Biochemist: The target is oxaloacetate decarboxylase from Betaproteobacteria.

Target sequence: MQRLALVESWDLTRAHTMTRPRSASDYPAHDTQQACAIREVLTDSICHTPATVFDAVSARIATEVGFRTGILAGSIASHVQLAAPDWIVLTLSELAQCVRTICRASPISLVVDADHGFGNPLNVVRTVEELEHAGAQGITIEDTALPAAFGSHGKEFLISRAEAKAKMRAALHARSKPQTVIVGRTSCLRIEGLEETIYRLQSFEQCGVDALMVIGLQDESQLAAIARATELPLFCGPVPASLNAERLAAHRVRWRITGHHAYAIAMQALYQAYAELHKRGSTADYTLAQASATDLQRWMRGESFAHMQQAFMQDSQGEAA

Starting minibinder: MLTPEERYDRINRRALASDNEYLRDAVQEFLISGNYLGASEEQEAEALRDRYGLSDEEIAEVF

In silico complex, binder last:
Amino acid sequence: MQRLALVESWDLTRAHTMTRPRSASDYPAHDTQQACAIREVLTDSICHTPATVFDAVSARIATEVGFRTGILAGSIASHVQLAAPDWIVLTLSELAQCVRTICRASPISLVVDADHGFGNPLNVVRTVEELEHAGAQGITIEDTALPAAFGSHGKEFLISRAEAKAKMRAALHARSKPQTVIVGRTSCLRIEGLEETIYRLQSFEQCGVDALMVIGLQDESQLAAIARATELPLFCGPVPASLNAERLAAHRVRWRITGHHAYAIAMQALYQAYAELHKRGSTADYTLAQASATDLQRWMRGESFAHMQQAFMQDSQGEAA
Amino acid sequence: MLTPEERYDRINRRALASDNEYLRDAVQEFLISGNYLGASEEQEAEALRDRYGLSDEEIAEVF
Repeated sequence: MQRLALVESWDLTRAHTMTRPRSASDYPAHDTQQACAIREVLTDSICHTPATVFDAVSARIATEVGFRTGILAGSIASHVQLAAPDWIVLTLSELAQCVRTICRASPISLVVDADHGFGNPLNVVRTVEELEHAGAQGITIEDTALPAAFGSHGKEFLISRAEAKAKMRAALHARSKPQTVIVGRTSCLRIEGLEETIYRLQSFEQCGVDALMVIGLQDESQLAAIARATELPLFCGPVPASLNAERLAAHRVRWRITGHHAYAIAMQALYQAYAELHKRGSTADYTLAQASATDLQRWMRGESFAHMQQAFMQDSQGEAA
Repeated sequence: MLTPEERYDRINRRALASDNEYLRDAVQEFLISGNYLGASEEQEAEALRDRYGLSDEEIAEVF
């Protein structure tokens, strides 16, 4: 029934409709629900958990499972694009390319970890322009001094209050689409403590960011103090088990990033498959289950491409001798 | 004495075996970031405590 409505609303034999980027409006029967943009998350009453996504295929799988929002973490982007640690060796252009491939292939509402904005506040302007153009619907900018100094071994330092505020203002200036969510992220809690964290979050809020993100929450008393001192929706990273989804939501947390275990699982599975092939010289008798051909075809948009092939190429088949 | 690589593998295995979701997620972020590379064991413990918020008991569980 739903597929019949989709077919009737679009004439797939019209080639000029196939040259435009696909959008939610290209699928009217499937699209009666408003796409969840990260904007819907901001006004919801529950705490959402995104899928970690890192390429077009992972985003399609996450969408099929039911995830409406995804997170492209800076560390995962560095791993996938460069096979490199999270030391700010990834360029903005490489990050934007990863965003573009994800957003072109999936309707997932993507939030992108843009680190410190790849430089000073002028670089933040460029970062927001590039990532928004690539299709990001949310962008986090943080007040960490990056790249880290040699020998710091993961110790973090903050930029000044003034520069952090300038970066938030720069991000908001650069936004050209009103739906793009700008997230003011602070690492301050474990560096300078709760009072400074509240000051910085209030400063970001006064700049007009859409959401606030706090890293390093240890207990509910910290969260409650932050929530009382601010009005915007809150995002967080990993939190202690005492801060379950219900308690997070009660303090206006709307989005919680978890560990990127799915990525680590996929990498281990790849290693095991290669090790078995290398040891045996044969593809027989793999120990891990494989995705079915039907699943792979579905994730690769096989039916859609086959339909487009018929729509645009069928007439040329009668010409050969 | 464990090599650094053997120590990181032990930390990861112990974290994954834990019922504590926060411990698993924090250790994973620590290891995925690569910020432990070139660090002493003491610096690793300091990072887990100060940046990732693990308690002394949680650190002892994985070390």

Structural biologist: Every structure and effect on binding here comes from computation, not experiment.

Biochemist: The binder's loop residue Gly34 just grazes target Pro85 and Trp87. Should glycine 34 to aspartate be avoided?

Structural biologist: Yes, predicted binding drops, so the starting sequence remains the working design. No reliable bound structure emerges, so I can only suggest that the loop needs glycine's compactness or flexibility.

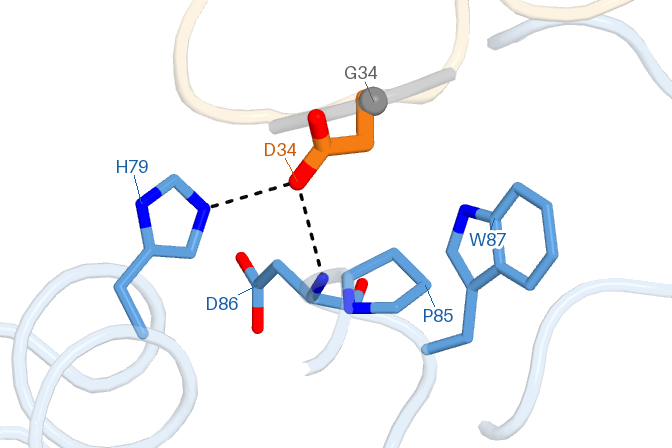
Glycine 34 to aspartate near target Pro85 and Trp87, with the old residue gray, the new orange and the target's residues blue. Only one of the repeated predictions is pictured each time, with dashes for its possible hydrogen bonds; the discussion ignores those that don't recur across predictions.

Biochemist: In binder helix 3, Arg51 forms a salt bridge with target Glu156 and hydrogen-bonds to Gly154's backbone. With arginine 51 to tyrosine, does the variant hold on as well?

Structural biologist: No, it is predicted to hold less well, and arginine stays. Its placement is uncertain, but a rigid ring may suit this spot less than a flexible polar chain.

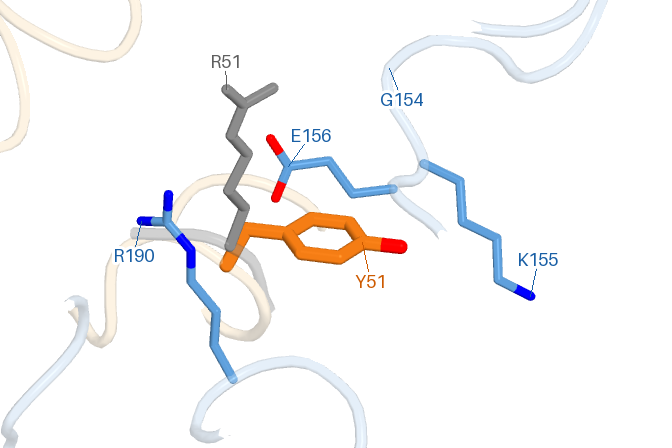
Arginine 51 to tyrosine near target Gly154 and Glu156.

Biochemist: The binder loop's Asn35 hydrogen-bonds to target Trp87 and rests against Gly154. Up, down or flat after asparagine 35 to histidine?

Structural biologist: Flat, by prediction, so it isn't kept. Histidine lies against Trp87 and bonds to target Asp86's backbone, while binder Gly34 and Tyr36 gain contacts. The loop apparently trades comparable interactions.

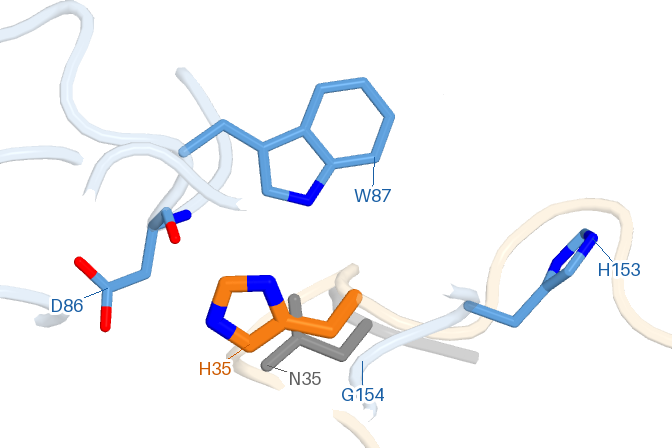
Asparagine 35 to histidine near target Asp86, Trp87 and Gly154.

Biochemist: Tyr22, in binder helix 2, lies against target Pro238, Val239 and Pro240. Should tyrosine 22 to phenylalanine, together with asparagine 35 to aspartate, be avoided?

Structural biologist: No, the pair boosts predicted binding and gives a new working design. Phe22 covers the same patch, and Asp35 still touches Gly154 but loses the Trp87 bond. That nonpolar patch may prefer a ring without a hydroxyl, though neither substitution can be credited alone.

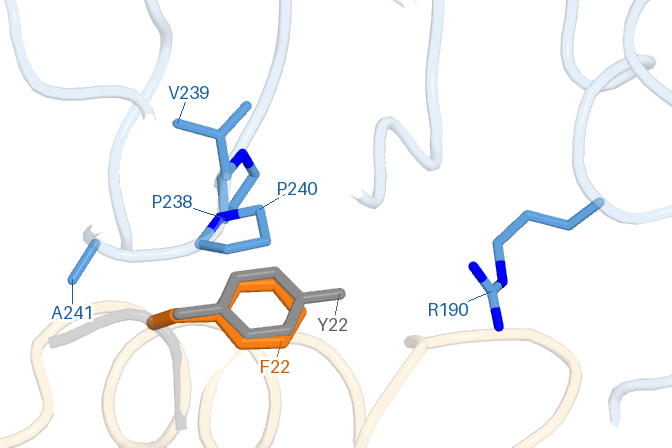
Tyrosine 22 to phenylalanine near target Pro238, Val239 and Pro240.

Biochemist: Binder Ile32, in helix 2, nestles against target Ile76 and His79, its backbone bonding to His79. Does the grip survive isoleucine 32 to histidine plus aspartate 35 to threonine, beside target Gly154?

Structural biologist: No, predicted binding is far weaker, with no dependable placement, and both are dropped. Polar histidine may suit that hydrophobic contact poorly, but threonine could also contribute.

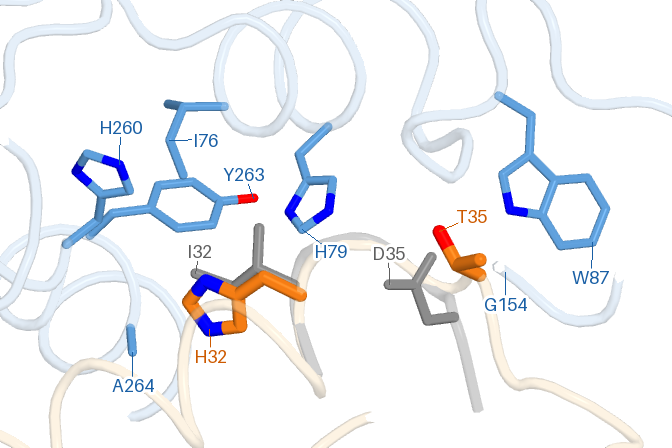
Isoleucine 32 to histidine and aspartate 35 to threonine near target Ile76, His79 and Gly154.

Biochemist: Glu21, in binder helix 2, makes a salt bridge with target Arg256. Up, down or flat after glutamate 21 to arginine?

Structural biologist: Sharply down in the prediction, so glutamate stays. There is no trustworthy complex to inspect, but replacing attraction with repulsion between positive charges is a likely cause.

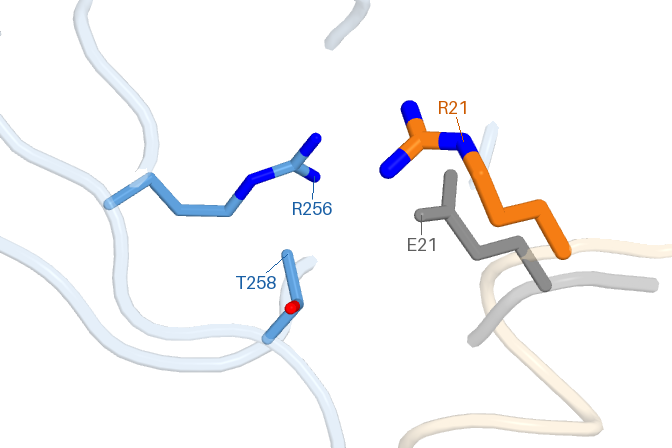
Glutamate 21 to arginine near target Arg256 and Thr258.

Biochemist: Binder Phe22 covers the target's Pro238 to Pro240 stretch. Should phenylalanine 22 to valine be avoided?

Structural biologist: Yes, computed binding falls steeply, and phenylalanine remains. The binder finds no convincing position. Valine is probably too short to cover a surface that an aromatic ring spans.

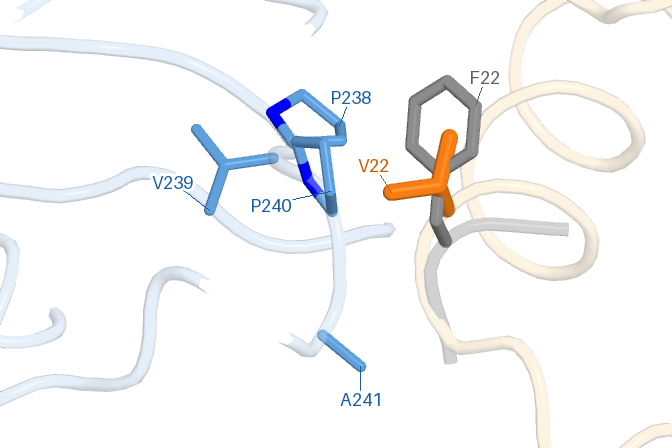
Phenylalanine 22 to valine near target Pro238, Val239 and Pro240.

Biochemist: In the binder loop, Gly34 skims target Pro85 and Trp87, and Gly38 skims His153. With glycine 34 to serine and glycine 38 to asparagine, does it hold as well?

Structural biologist: No, its modelled hold is weaker, so both glycines stay. Ser34 settles against Pro85 and Trp87, Asn38 makes no lasting contact, and binder Ser33 loses its backbone bond with target Asp86. Either substitution might distort the loop.

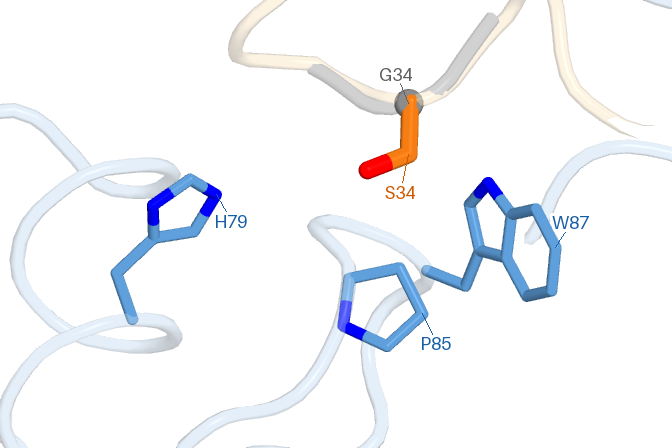
Glycine 34 to serine near target Pro85 and Trp87.

Biochemist: Gln28, in binder helix 2, touches and hydrogen-bonds to target His260 and His261. Up, down or flat after glutamine 28 to asparagine?

Structural biologist: Up, by prediction, and this becomes the working design. Asn28 fits against target Gly259, His260 and His261, keeping the bond to His260's backbone. Hydrogen bonding to His261 goes, as does binder Arg51's bond to Gly154, so the shorter chain's fit may outweigh those losses.

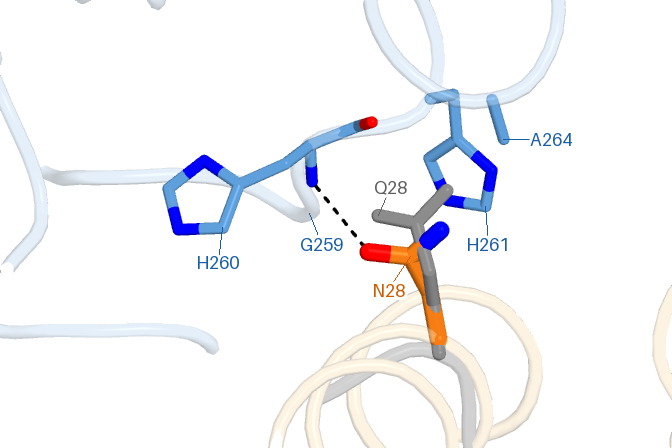
Glutamine 28 to asparagine near target Gly259, His260 and His261.

Biochemist: The binder loop's Ala39 rests on target His153. Should alanine 39 to leucine be avoided?

Structural biologist: Not necessarily; it is predicted to be neutral, and alanine stays. Leucine also reaches target Gly154, and binder Gly53's backbone bonds to target Gln218, but binder Asp35 and Leu37 lose contacts. The changes may cancel.

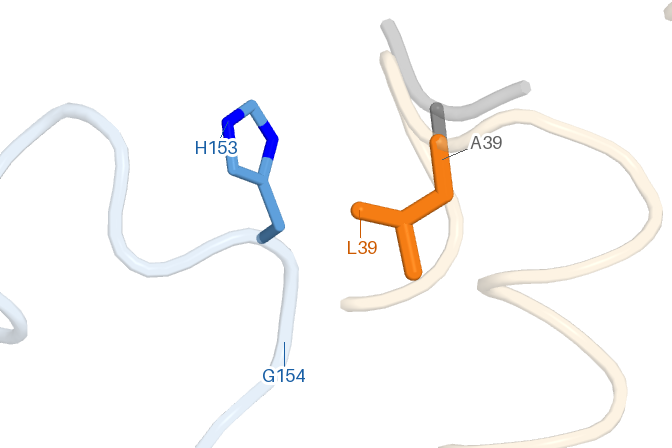
Alanine 39 to leucine near target His153 and Gly154.

Biochemist: Binder Arg51 now touches target Gly154 and still pairs with Glu156. Does the arginine 51 to glutamine variant hold on as well?

Structural biologist: Yes, about as well in the prediction, though it isn't adopted. Gln51 lies against target Gly154 and Lys155, and its backbone bonds to Arg190. The salt bridge seems replaceable when a flexible polar residue finds other contacts.

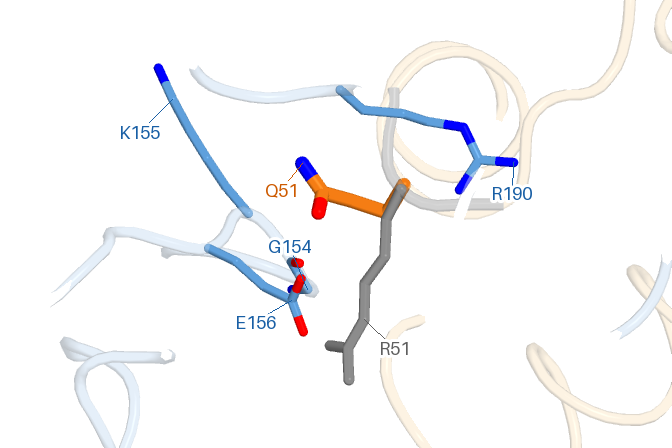
Arginine 51 to glutamine near target Gly154, Lys155, Glu156 and Arg190.

Biochemist: Binder Ile32 meets target Ile76 and His79, while Ala39 meets His153. Up, down or flat after isoleucine 32 to valine with alanine 39 to lysine?

Structural biologist: Down, as modelled, so neither is kept. Val32 retains His79 but loses Ile76, while Lys39 stays on His153. Binder Gly53 gains the Gln218 bond, and Asp35 leaves Gly154. Lost hydrophobic contact is a plausible cause, though the substitutions aren't separated.

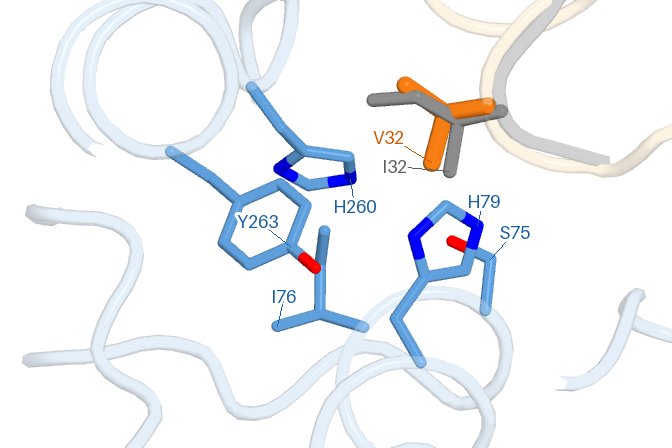
Isoleucine 32 to valine near target Ile76 and His79.

Biochemist: Binder Asn28 sits against target Gly259 through His261, bonding to His260's backbone. Should asparagine 28 to tyrosine be avoided?

Structural biologist: Yes, expected binding drops greatly, and asparagine stays. Tyrosine touches target His260, His261 and Ala264 but loses that bond. Despite new hydrogen bonds elsewhere, binder Asp25, Glu29 and Ile32 lose packing contacts, suggesting that the bulky ring displaces helix 2.

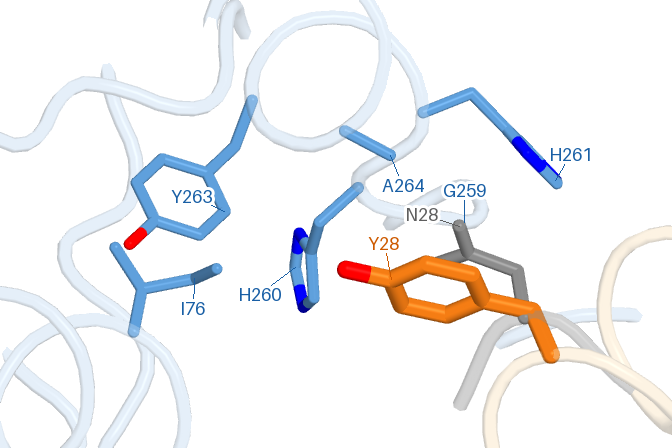
Asparagine 28 to tyrosine near target His260, His261 and Ala264.

Biochemist: Binder Ala26, in helix 2, has no consistent target contact, and Arg49, in helix 3, only brushes target Arg190. With alanine 26 to valine and arginine 49 to lysine, does it hold as well?

Structural biologist: Yes, and even better by prediction, making this the working design. Val26 grazes target Pro238, and Lys49's backbone bonds to Arg190. Binder Arg51 regains its Gly154 bond, and Gly53 bonds to Gln218. Helix 3 may sit more favorably, through either substitution or both.

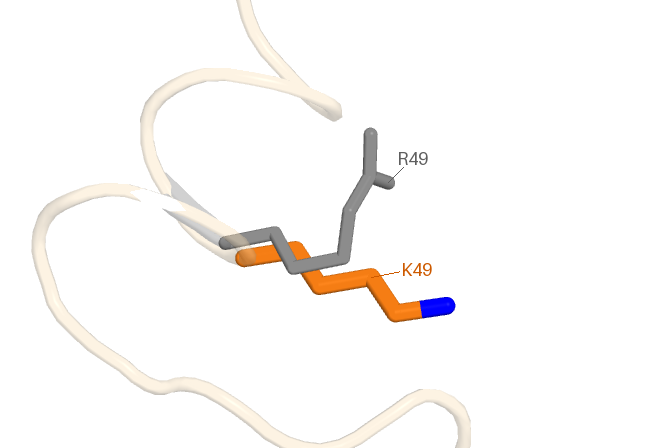
Arginine 49 to lysine, with no target residue close enough to be drawn.

Biochemist: In binder helix 2, Arg24 lightly touches target His261, and Glu29 leans on Pro238. Up, down or flat after arginine 24 to histidine with glutamate 29 to aspartate?

Structural biologist: Down, by prediction, so both are discarded. His24 still skims His261, while Asp29 leaves Pro238 and just reaches His260. Binder Glu21's salt bridge and Arg51's Gly154 bond also disappear. Aspartate may be too short, but histidine could share the responsibility.

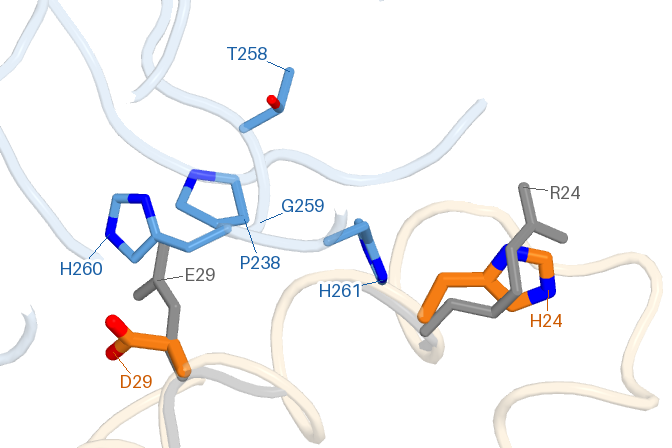
Glutamate 29 to aspartate and arginine 24 to histidine near target Pro238, His260 and His261.

Biochemist: Binder Phe22 covers target Pro238 through Pro240, and Lys49's backbone bonds to Arg190. Should phenylalanine 22 to histidine with lysine 49 to arginine be avoided?

Structural biologist: Yes, predicted binding drops, and the working design stands. His22 keeps the same neighbors, but Arg49 scarcely reaches Arg190, and binder Asp35, Asp50 and Arg51 lose contacts. A more polar ring, a shifted helix 3 or both could explain it.

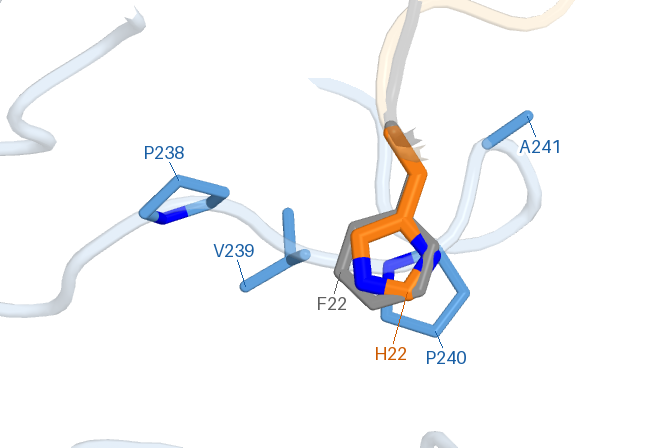
Phenylalanine 22 to histidine near target Pro238, Val239 and Pro240.

Biochemist: Which design comes out best overall?

Structural biologist: The one carrying Phe22, Val26, Asn28, Asp35 and Lys49. It is predicted to bind far better than the start, with a confidently modelled interface.

Its sequence: MLTPEERYDRINRRALASDNEFLRDVVNEFLISGDYLGASEEQEAEALKDRYGLSDEEIAEVF

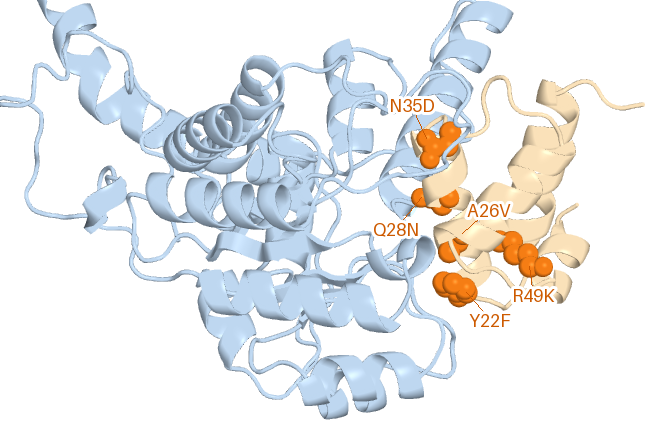
The final complex, with the target pale blue, the binder pale orange and side chains that differ from the start as orange spheres.

Biochemist: So what does this target want from a binder?

Structural biologist: The predictions favor a closely fitted helix 2. That means an acidic residue at 21 facing target Arg256, a nonpolar aromatic ring at 22 over Pro238 through Pro240, and compact, polar asparagine at 28 beside His260. Paired substitutions also suggest keeping isoleucine at 32 against target Ile76 and glutamate at 29 against Pro238. Binder Asp25 bonds to target Gly259 and His261, though no variant probes it.

Elsewhere, they favor glycine at binder position 34 and the pairing of Val26 with Lys49, while positions 35, 39 and 51 tolerate some change. They argue against a positive charge at 21, a small side chain at 22, a bulky ring at 28, aspartate at 34 and tyrosine at 51.